# A nanobody against a restriction endonuclease S subunit

The target is restriction endonuclease subunit S from Enterobacterales, possibly a single domain of it: MSWPMVKLGDVLSIIRGITFKPNDQVEPLSEGSTIVMRTKNVQRSGLDISDLIAVPNSFIKRDEQYLRPEDMLISSANSWDLVGKISFIEKLPANSTAGGFISIIRAKKEKVIPKYLYYWLPLEHT

The starting nanobody is: EVQLVESGGGVVQPGGSLRLSCVASRIDFSDYAMAWYRQTPGNQRDWLATITYNDQTKYADSVKGRFTVSRDNAKNTVYLQMNSLRPEDTALYYCRDLILNYWGQGTLVTVSS

Computed backbone of the complex, before any changes:
């Protein structure tokens, strides 16, 4: 069974990651900072939080860009070995957002249970 | 609705100690990052300390070495141990859930002789 684009729009939102430059980075967990999840943080086994960066809170322009538990992150990279990686967020180390090569997939909870949506995404077979 | 309730504020002499508590309802702290802030009248809230779900901590320079943040997941509580208190530590102290962006109502700490 495939997921048509119209039906997916009824059960999920896709939110683009923020834009920032290397010089915009600040120390993680510092005052007024938000952690930025990058392609290296998005693994099939979940978020890898061993190497984090952050930006000032002013870089988050919309509240929806803040990550929430039960969000899914999908990375798209130029390397075939990174294409289609998706992480289901169970926990976040602090207030966080996604970087420019990451999309946030957020279930519309009144329509679908988020973890079931994660099981139905066929990214590992692409 | 998530509710955060701070307690443990009061009047203390300079050099004294207080332990603040923040108890959450309707969320499980074991999955969340928590922070402490303080505010004096007419000023923005100042960040003091953060604790992650896996117990990593970070402190503002003004309180480093004097304040310690900790958590007890079984009691759904985060603590701020404040030692070597100074008159400039007088403020309203808030806890905050950094993930869901909820704030407590605050607990007042007054440091005076």
């Amino acid at each position: 069974m495939s997921w048509p684009m119209v039906k997916l729009g009824d059960v999920l939102s896709i939110i683009r990651g923020i834009t920032f430059k290397p010089n915009d980075q600040v120390e993680p967990l510092s005052e007024g900072s938000t952690i930025v999840m990058r392609t290296k943080n998005v693994q099939r086994s979940g978020l890898d939080i061993s190497d984090l960066i952050a930006v000032p809170n002013s870089f988050i322009k919309r509240d929806e860009q803040y990550l929430r538990p039960e969000d899914m992150l999908i990375s798209s990279a130029n390397s075939w070995d990174l294409v289609g990686k998706i992480s289901f967020i169970e926990k976040l180390p602090a207030n966080s957002t996604a970087g420019g090569f990451i999309s946030i997939i957020r279930a519309k909870k009144e329509k679908v249970i988020p973890k079931y949506l994660y099981y139905w995404l066929p990214l590992e077979h692409t | 609705e998530v509710q955060l309730v701070e307690s443990g504020g009061g009047v203390v002499q300079p050099g004294g100690s207080l332990r603040l508590s923040c108890v959450a309802s309707r969320i499980d702290f074991s999955d969340y990052a928590m922070a402490w802030y303080r505010q004096t009248p007419g000023n923005q809230r100042d960040w003091l300390a953060t604790i992650t779900y896996n117990d990593q901590t970070k402190y503002a320079d003004s309180v480093k070495g004097r304040f310690t943040v900790s958590r007890d997941n079984a009691k759904n509580t985060v603590y701020l141990q404040m030692n070597s208190l100074r008159p400039e530590d007088t403020a309203l102290y808030y806890c905050r859930d950094l993930i869901l962006n909820y704030w407590g109502q605050g607990t007042l700490v007054t440091v005076s002789s």

Numbering is sequential along each chain, without an antibody scheme. The site lies in target loops, comprising Leu29 to Glu31, Ile49, Leu52, Pro69 and Glu90 through Asn95. Every structure here is computed, as is every gain or loss in binding; none is measured. Each round mutates the template, the best nanobody so far.

## CDR2 and its surroundings

Problem: What happens when round 1 changes Lys58 to Gly and Tyr59 to Val in CDR2?

Solution: Predicted affinity increases, and this becomes the template. Lys58 gives up a salt bridge to target Glu27 and packing against Leu29 and Ser30, while Gly58 and Val59 only graze Leu29. Framework Trp47 now meets target Leu29 and Ser30, perhaps using the freed space. Contacts from binder Asp31 to target Lys91 and binder Ile99 to target Leu92 lapse, though both reappear later.

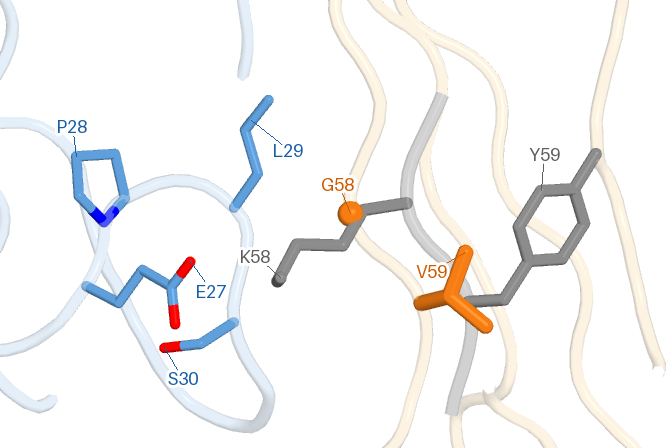
Lys58 to Gly and Tyr59 to Val beside target Glu27 to Ser30, with old side chains gray, new ones orange and target residues blue. Each close-up shows one of several predicted models, with close polar atoms joined by dashes; the text goes by what most predictions agree on, which may be fewer bonds.

Problem: How do Asn54 to Met and Gly58 to Trp, both in CDR2, fare?

Solution: The variant is predicted to bind far worse, with no reliable pose. Asn54 only brushes target Ile49 in the template, as Gly58 does Leu29. A bulky indole may crowd the latter spot, but either mutation could be responsible.

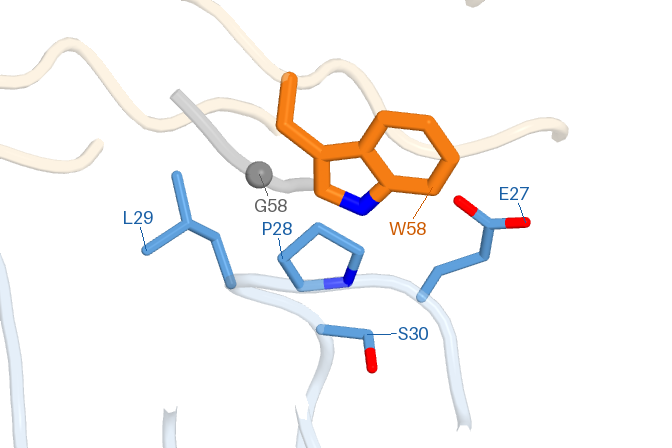
Gly58 to Trp beside target Glu27, Pro28, Leu29 and Ser30.

Problem: What follows from Thr50 to Asn and Tyr53 to Lys in CDR2?

Solution: The predicted effect is strongly negative, and no dependable complex emerges. Thr50 has little contact with target Leu29, whereas Tyr53 rests against target Ile49, Lys91, Leu92 and Pro93. A flexible, charged lysine probably replaces that broad ring poorly.

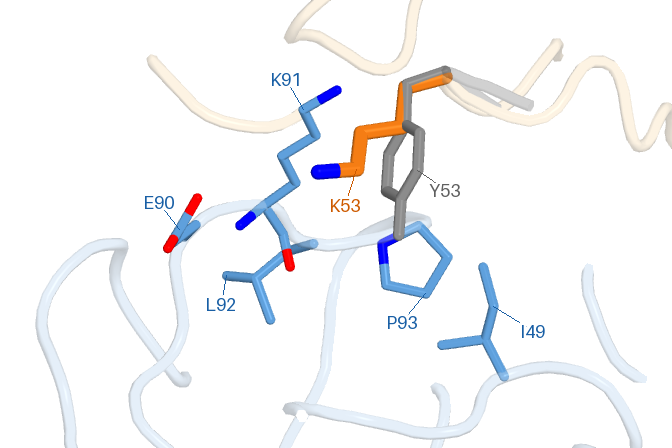
Tyr53 to Lys, laid onto the template's pose, with target Ile49 and Glu90 to Pro93.

Problem: What about Gln56 to Arg in CDR2 with Leu98 to Asp in CDR3?

Solution: The pair is predicted to improve binding, and both mutations join the template. Before and after, position 56 lightly touches target Leu29, Ile49 and Leu52, and position 98 skims target Asn95. The contacts do not explain the gain.

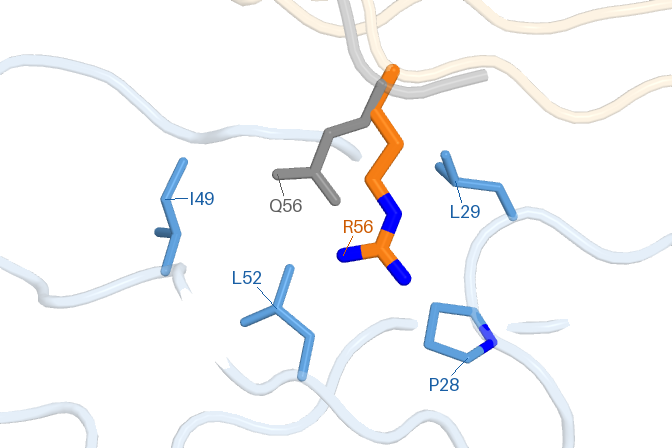
Gln56 to Arg near target Pro28, Leu29, Ile49 and Leu52.

## CDR2 and the loops on either side

Problem: How does the template respond to Asp31 to Gly in CDR1 and Tyr53 to Arg in CDR2?

Solution: It becomes much less likely to bind, by the model, and its placement is uncertain. Glycine removes the side chain that lies against target Lys91. Arginine puts a positive charge near that lysine, where the tyrosine ring covers a largely nonpolar patch. Both could hurt.

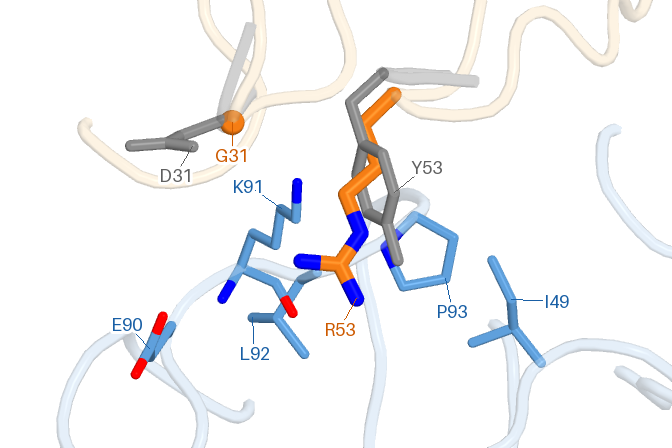
Tyr53 to Arg and Asp31 to Gly, laid onto the template's pose, with target Ile49 and Glu90 to Pro93.

Problem: What do Arg56 to Leu and Gly58 to Arg do in CDR2?

Solution: Predicted affinity decreases sharply, leaving no trustworthy pose. Leucine might seem suited to target Leu29, Ile49 and Leu52, which Arg56 skirts, but any benefit is hidden. A long side chain at 58 may undo the rearrangement of round 1.

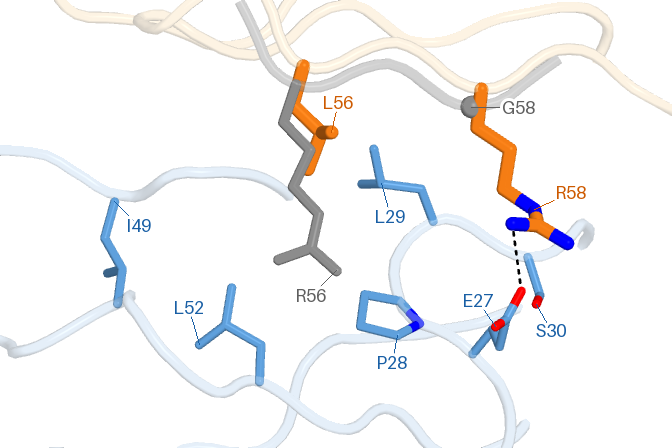
Gly58 to Arg and Arg56 to Leu with target Glu27 to Ser30, Ile49 and Leu52.

Problem: What is the effect of Asp31 to Ser in CDR1 and Ile99 to Glu in CDR3?

Solution: The variant is predicted to bind much worse and cannot be placed with confidence. Ile99 nestles against target Pro69, Leu92 and Ala94, nonpolar neighbors that offer a carboxylate little compensation for shedding water. Serine may also weaken the contact with target Lys91.

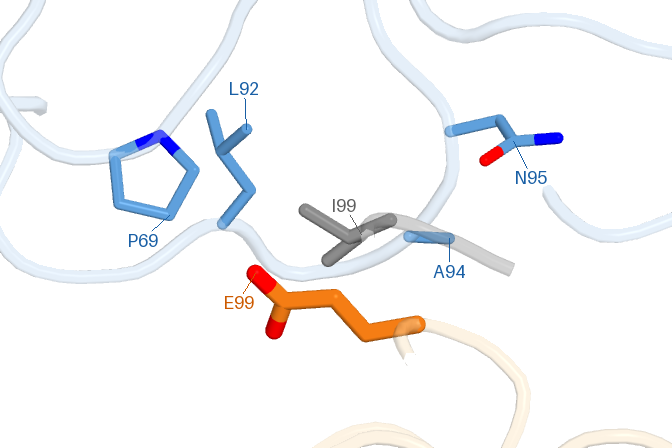
Ile99 to Glu among target Pro69, Leu92, Ala94 and Asn95.

Problem: What results from Ala33 to Val in CDR1 and Thr52 to Leu in CDR2?

Solution: The mutations are predicted to impair binding severely, and the pose becomes unreliable. Ala33 already sits against target Ala94, and Thr52 against target Leu29 and Pro93. Larger side chains may hold these close surfaces apart.

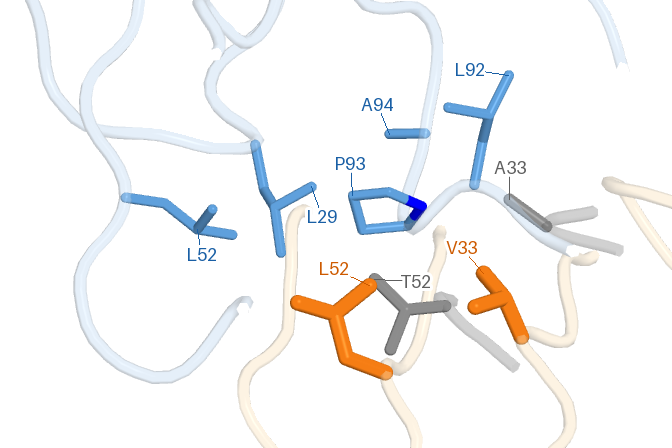
Thr52 to Leu and Ala33 to Val with target Leu29, Leu52 and Leu92 to Ala94.

Problem: Where do Asn54 to Ile and Gly58 to Phe leave CDR2?

Solution: The predicted effect is strongly negative, with no credible docking. As in round 2, larger hydrophobic groups replace residues that scarcely reach target Ile49 and Leu29. Nearby nonpolar surface need not mean there is room to fill.

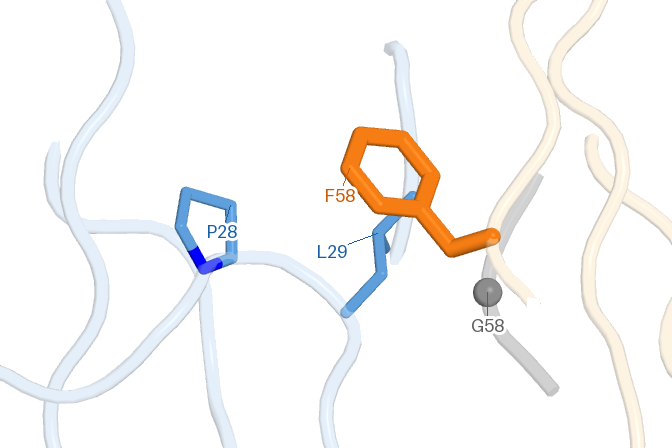
Gly58 to Phe beside target Pro28 and Leu29.

## The CDR1 and CDR2 face

Problem: How do Asp31 to Glu in CDR1 and Arg56 to Ser in CDR2 compare with the template?

Solution: Predicted affinity decreases. The new glutamate still lies against target Lys91, but Ser56 keeps only a faint touch on target Leu29, losing Ile49 and Leu52. Its shorter reach may account for the decline.

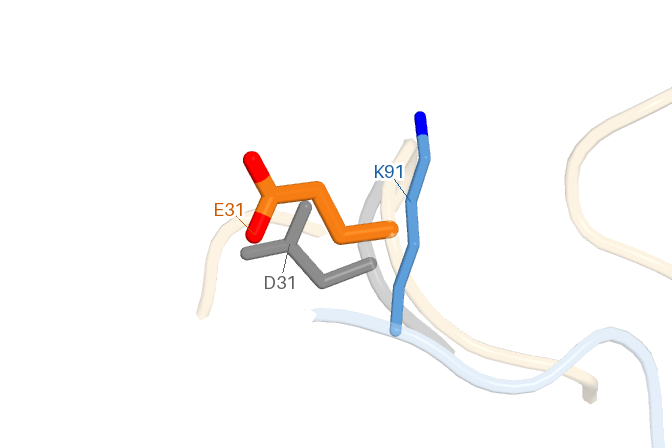
Asp31 to Glu beside target Lys91.

Problem: What comes of Tyr32 to Met in CDR1 and Tyr53 to Gly in CDR2?

Solution: This design is predicted to bind worse. Neither Tyr32 nor Met32 holds a steady target contact here, while Gly53 forfeits the ring's packing on target Ile49, Lys91, Leu92 and Pro93. That lost surface is the likelier cause, although a pose survives.

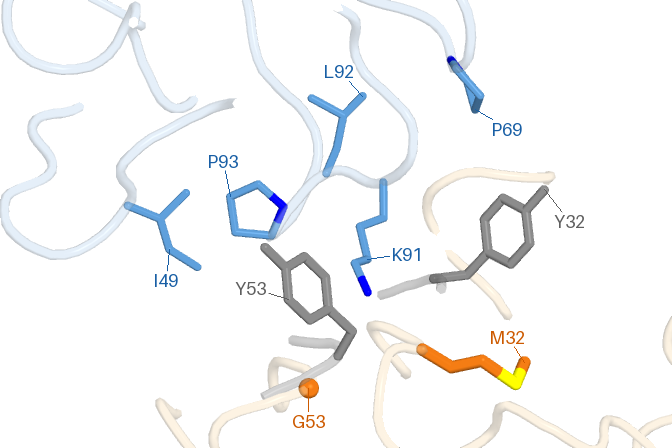
Tyr53 to Gly and Tyr32 to Met with target Ile49, Pro69 and Lys91 to Pro93.

Problem: What if Thr52 to Ala accompanies Arg56 to Ser in CDR2?

Solution: The model makes binding far less likely. Ala52 loses target Leu29 and hardly reaches Pro93, while Ser56 again loses target Ile49 and Leu52. The drop exceeds that of round 10, which also has Ser56, suggesting that threonine's packing matters.

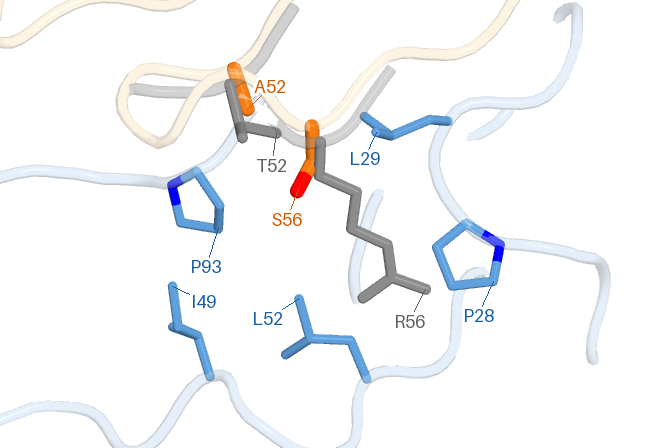
Thr52 to Ala and Arg56 to Ser with target Pro28, Leu29, Ile49, Leu52 and Pro93.

## Across the three CDRs

Problem: How does Gly58 to Trp in CDR2 behave alongside Leu100 to Pro in CDR3?

Solution: Predicted affinity falls steeply, and no convincing pose remains. Tryptophan may again crowd target Leu29. Leu100 has no steady target contact, but proline could distort CDR3 next to Ile99.

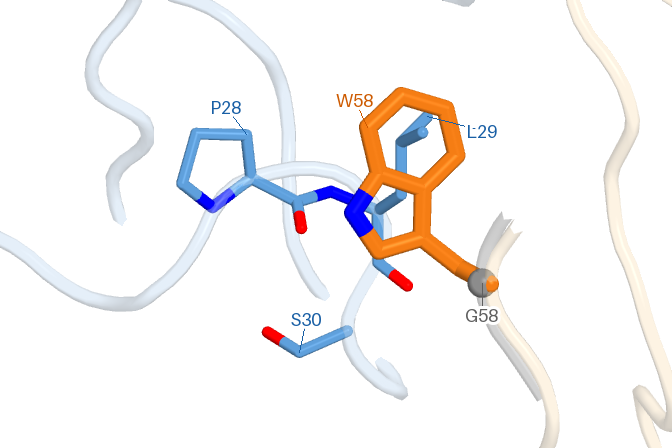
Gly58 to Trp, laid onto the template's pose, with target Pro28, Leu29 and Ser30.

Problem: What happens with Asp31 to Glu in CDR1 and Thr52 to Tyr in CDR2?

Solution: The pair is predicted to impair binding greatly, leaving the pose in doubt. Glutamate keeps its contact with target Lys91 in round 10, so suspicion falls on tyrosine, probably too large for threonine's place against target Leu29 and Pro93.

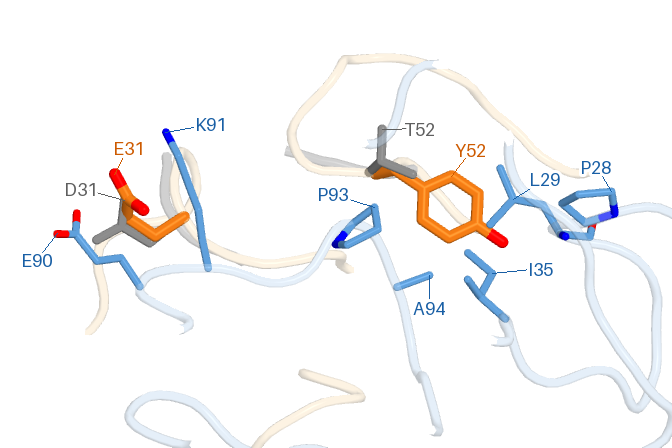
Thr52 to Tyr and Asp31 to Glu, laid onto the template's pose, with target Pro28, Leu29, Ile35, Glu90, Lys91, Pro93 and Ala94.

Problem: How do Tyr53 to Ser and Thr57 to Gln affect CDR2?

Solution: The variant is predicted to bind far worse, without a settled pose. Serine cannot span target Ile49 and Lys91 through Pro93 as the ring does. Since Gly53 retains a pose, replacing Thr57, which just brushes target Leu29, may add to the damage.

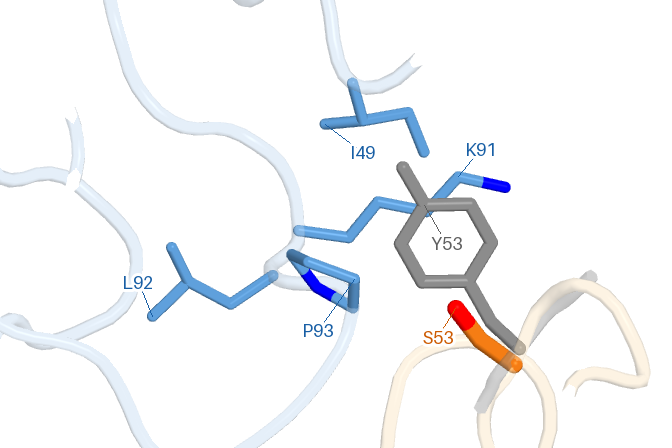
Tyr53 to Ser with target Ile49, Lys91, Leu92 and Pro93.

Problem: What do Asn54 to Tyr and Gly58 to Ile bring to CDR2?

Solution: The predicted effect is heavily negative, and the binder's placement is unresolved. Both add bulk where contact is light, near target Ile49 and Leu29 respectively. Position 54 only ever changes together with 58, so its own tolerance is unknown.

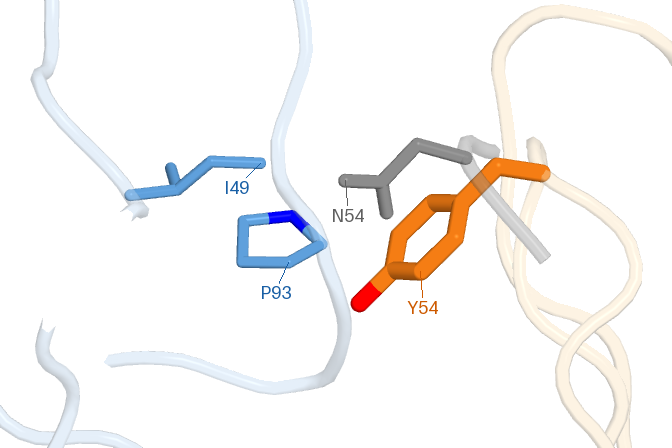
Asn54 to Tyr near target Ile49 and Pro93.

Problem: What follows from Asp31 to Pro in CDR1 and Asp98 to Glu in CDR3?

Solution: Predicted affinity increases, and both mutations are kept. Pro31 still lies against target Lys91 and adds a backbone-to-backbone hydrogen bond with target Leu92, perhaps by steadying CDR1. The longer Glu98 hydrogen-bonds to target Asn95, which aspartate only skims. Binder Tyr32 also regains its starting contact with target Pro69. The mutations' separate shares are unknown.

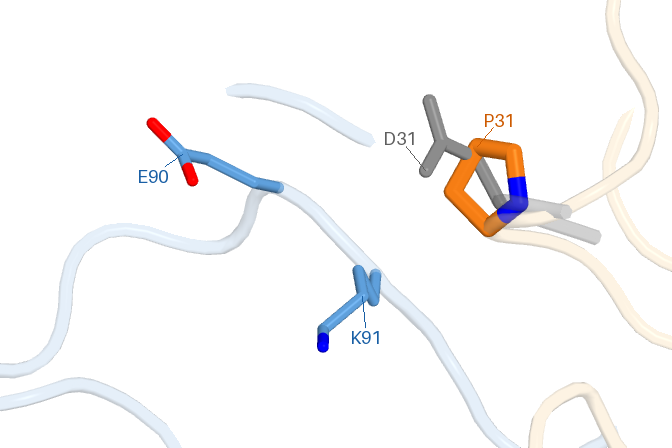
Asp31 to Pro beside target Glu90 and Lys91.

## The whole interface

The best design carries Pro31, Arg56, Gly58, Val59 and Glu98. It has a confidently modeled interface and is predicted to bind far better than the starting nanobody.

Its sequence is: EVQLVESGGGVVQPGGSLRLSCVASRIDFSPYAMAWYRQTPGNQRDWLATITYNDRTGVADSVKGRFTVSRDNAKNTVYLQMNSLRPEDTALYYCRDEILNYWGQGTLVTVSS

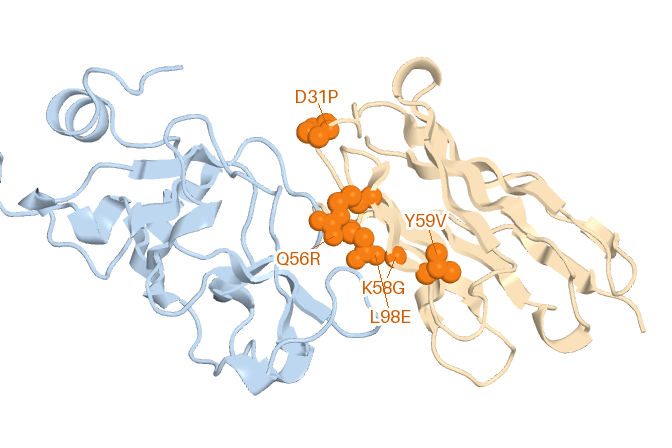
The final complex, with the target pale blue, the binder pale orange and side chains that differ from the start as orange spheres.

What does this target want? Because mutations come in pairs, individual preferences are inferences. The predictions favor a snug, largely nonpolar center: an aromatic ring at binder position 53 over target Ile49 and Lys91 through Pro93, a threonine-sized residue at 52 against Leu29 and Pro93, and a small one at 33 against Ala94. They favor hydrophobic Ile99 against target Pro69, Leu92 and Ala94, with binder Tyr32 and Leu100 also covering Pro69.

At the edges, they favor Pro31 with its backbone bond to target Leu92, Glu98 reaching target Asn95, and a long arginine at 56. They also favor glycine at 58, introduced with Val59, while framework Trp47 rests on target Ser30 and Glu31. They weigh against bulk at 58, a much larger or smaller residue at 52, loss of the ring at 53, and charge at 99.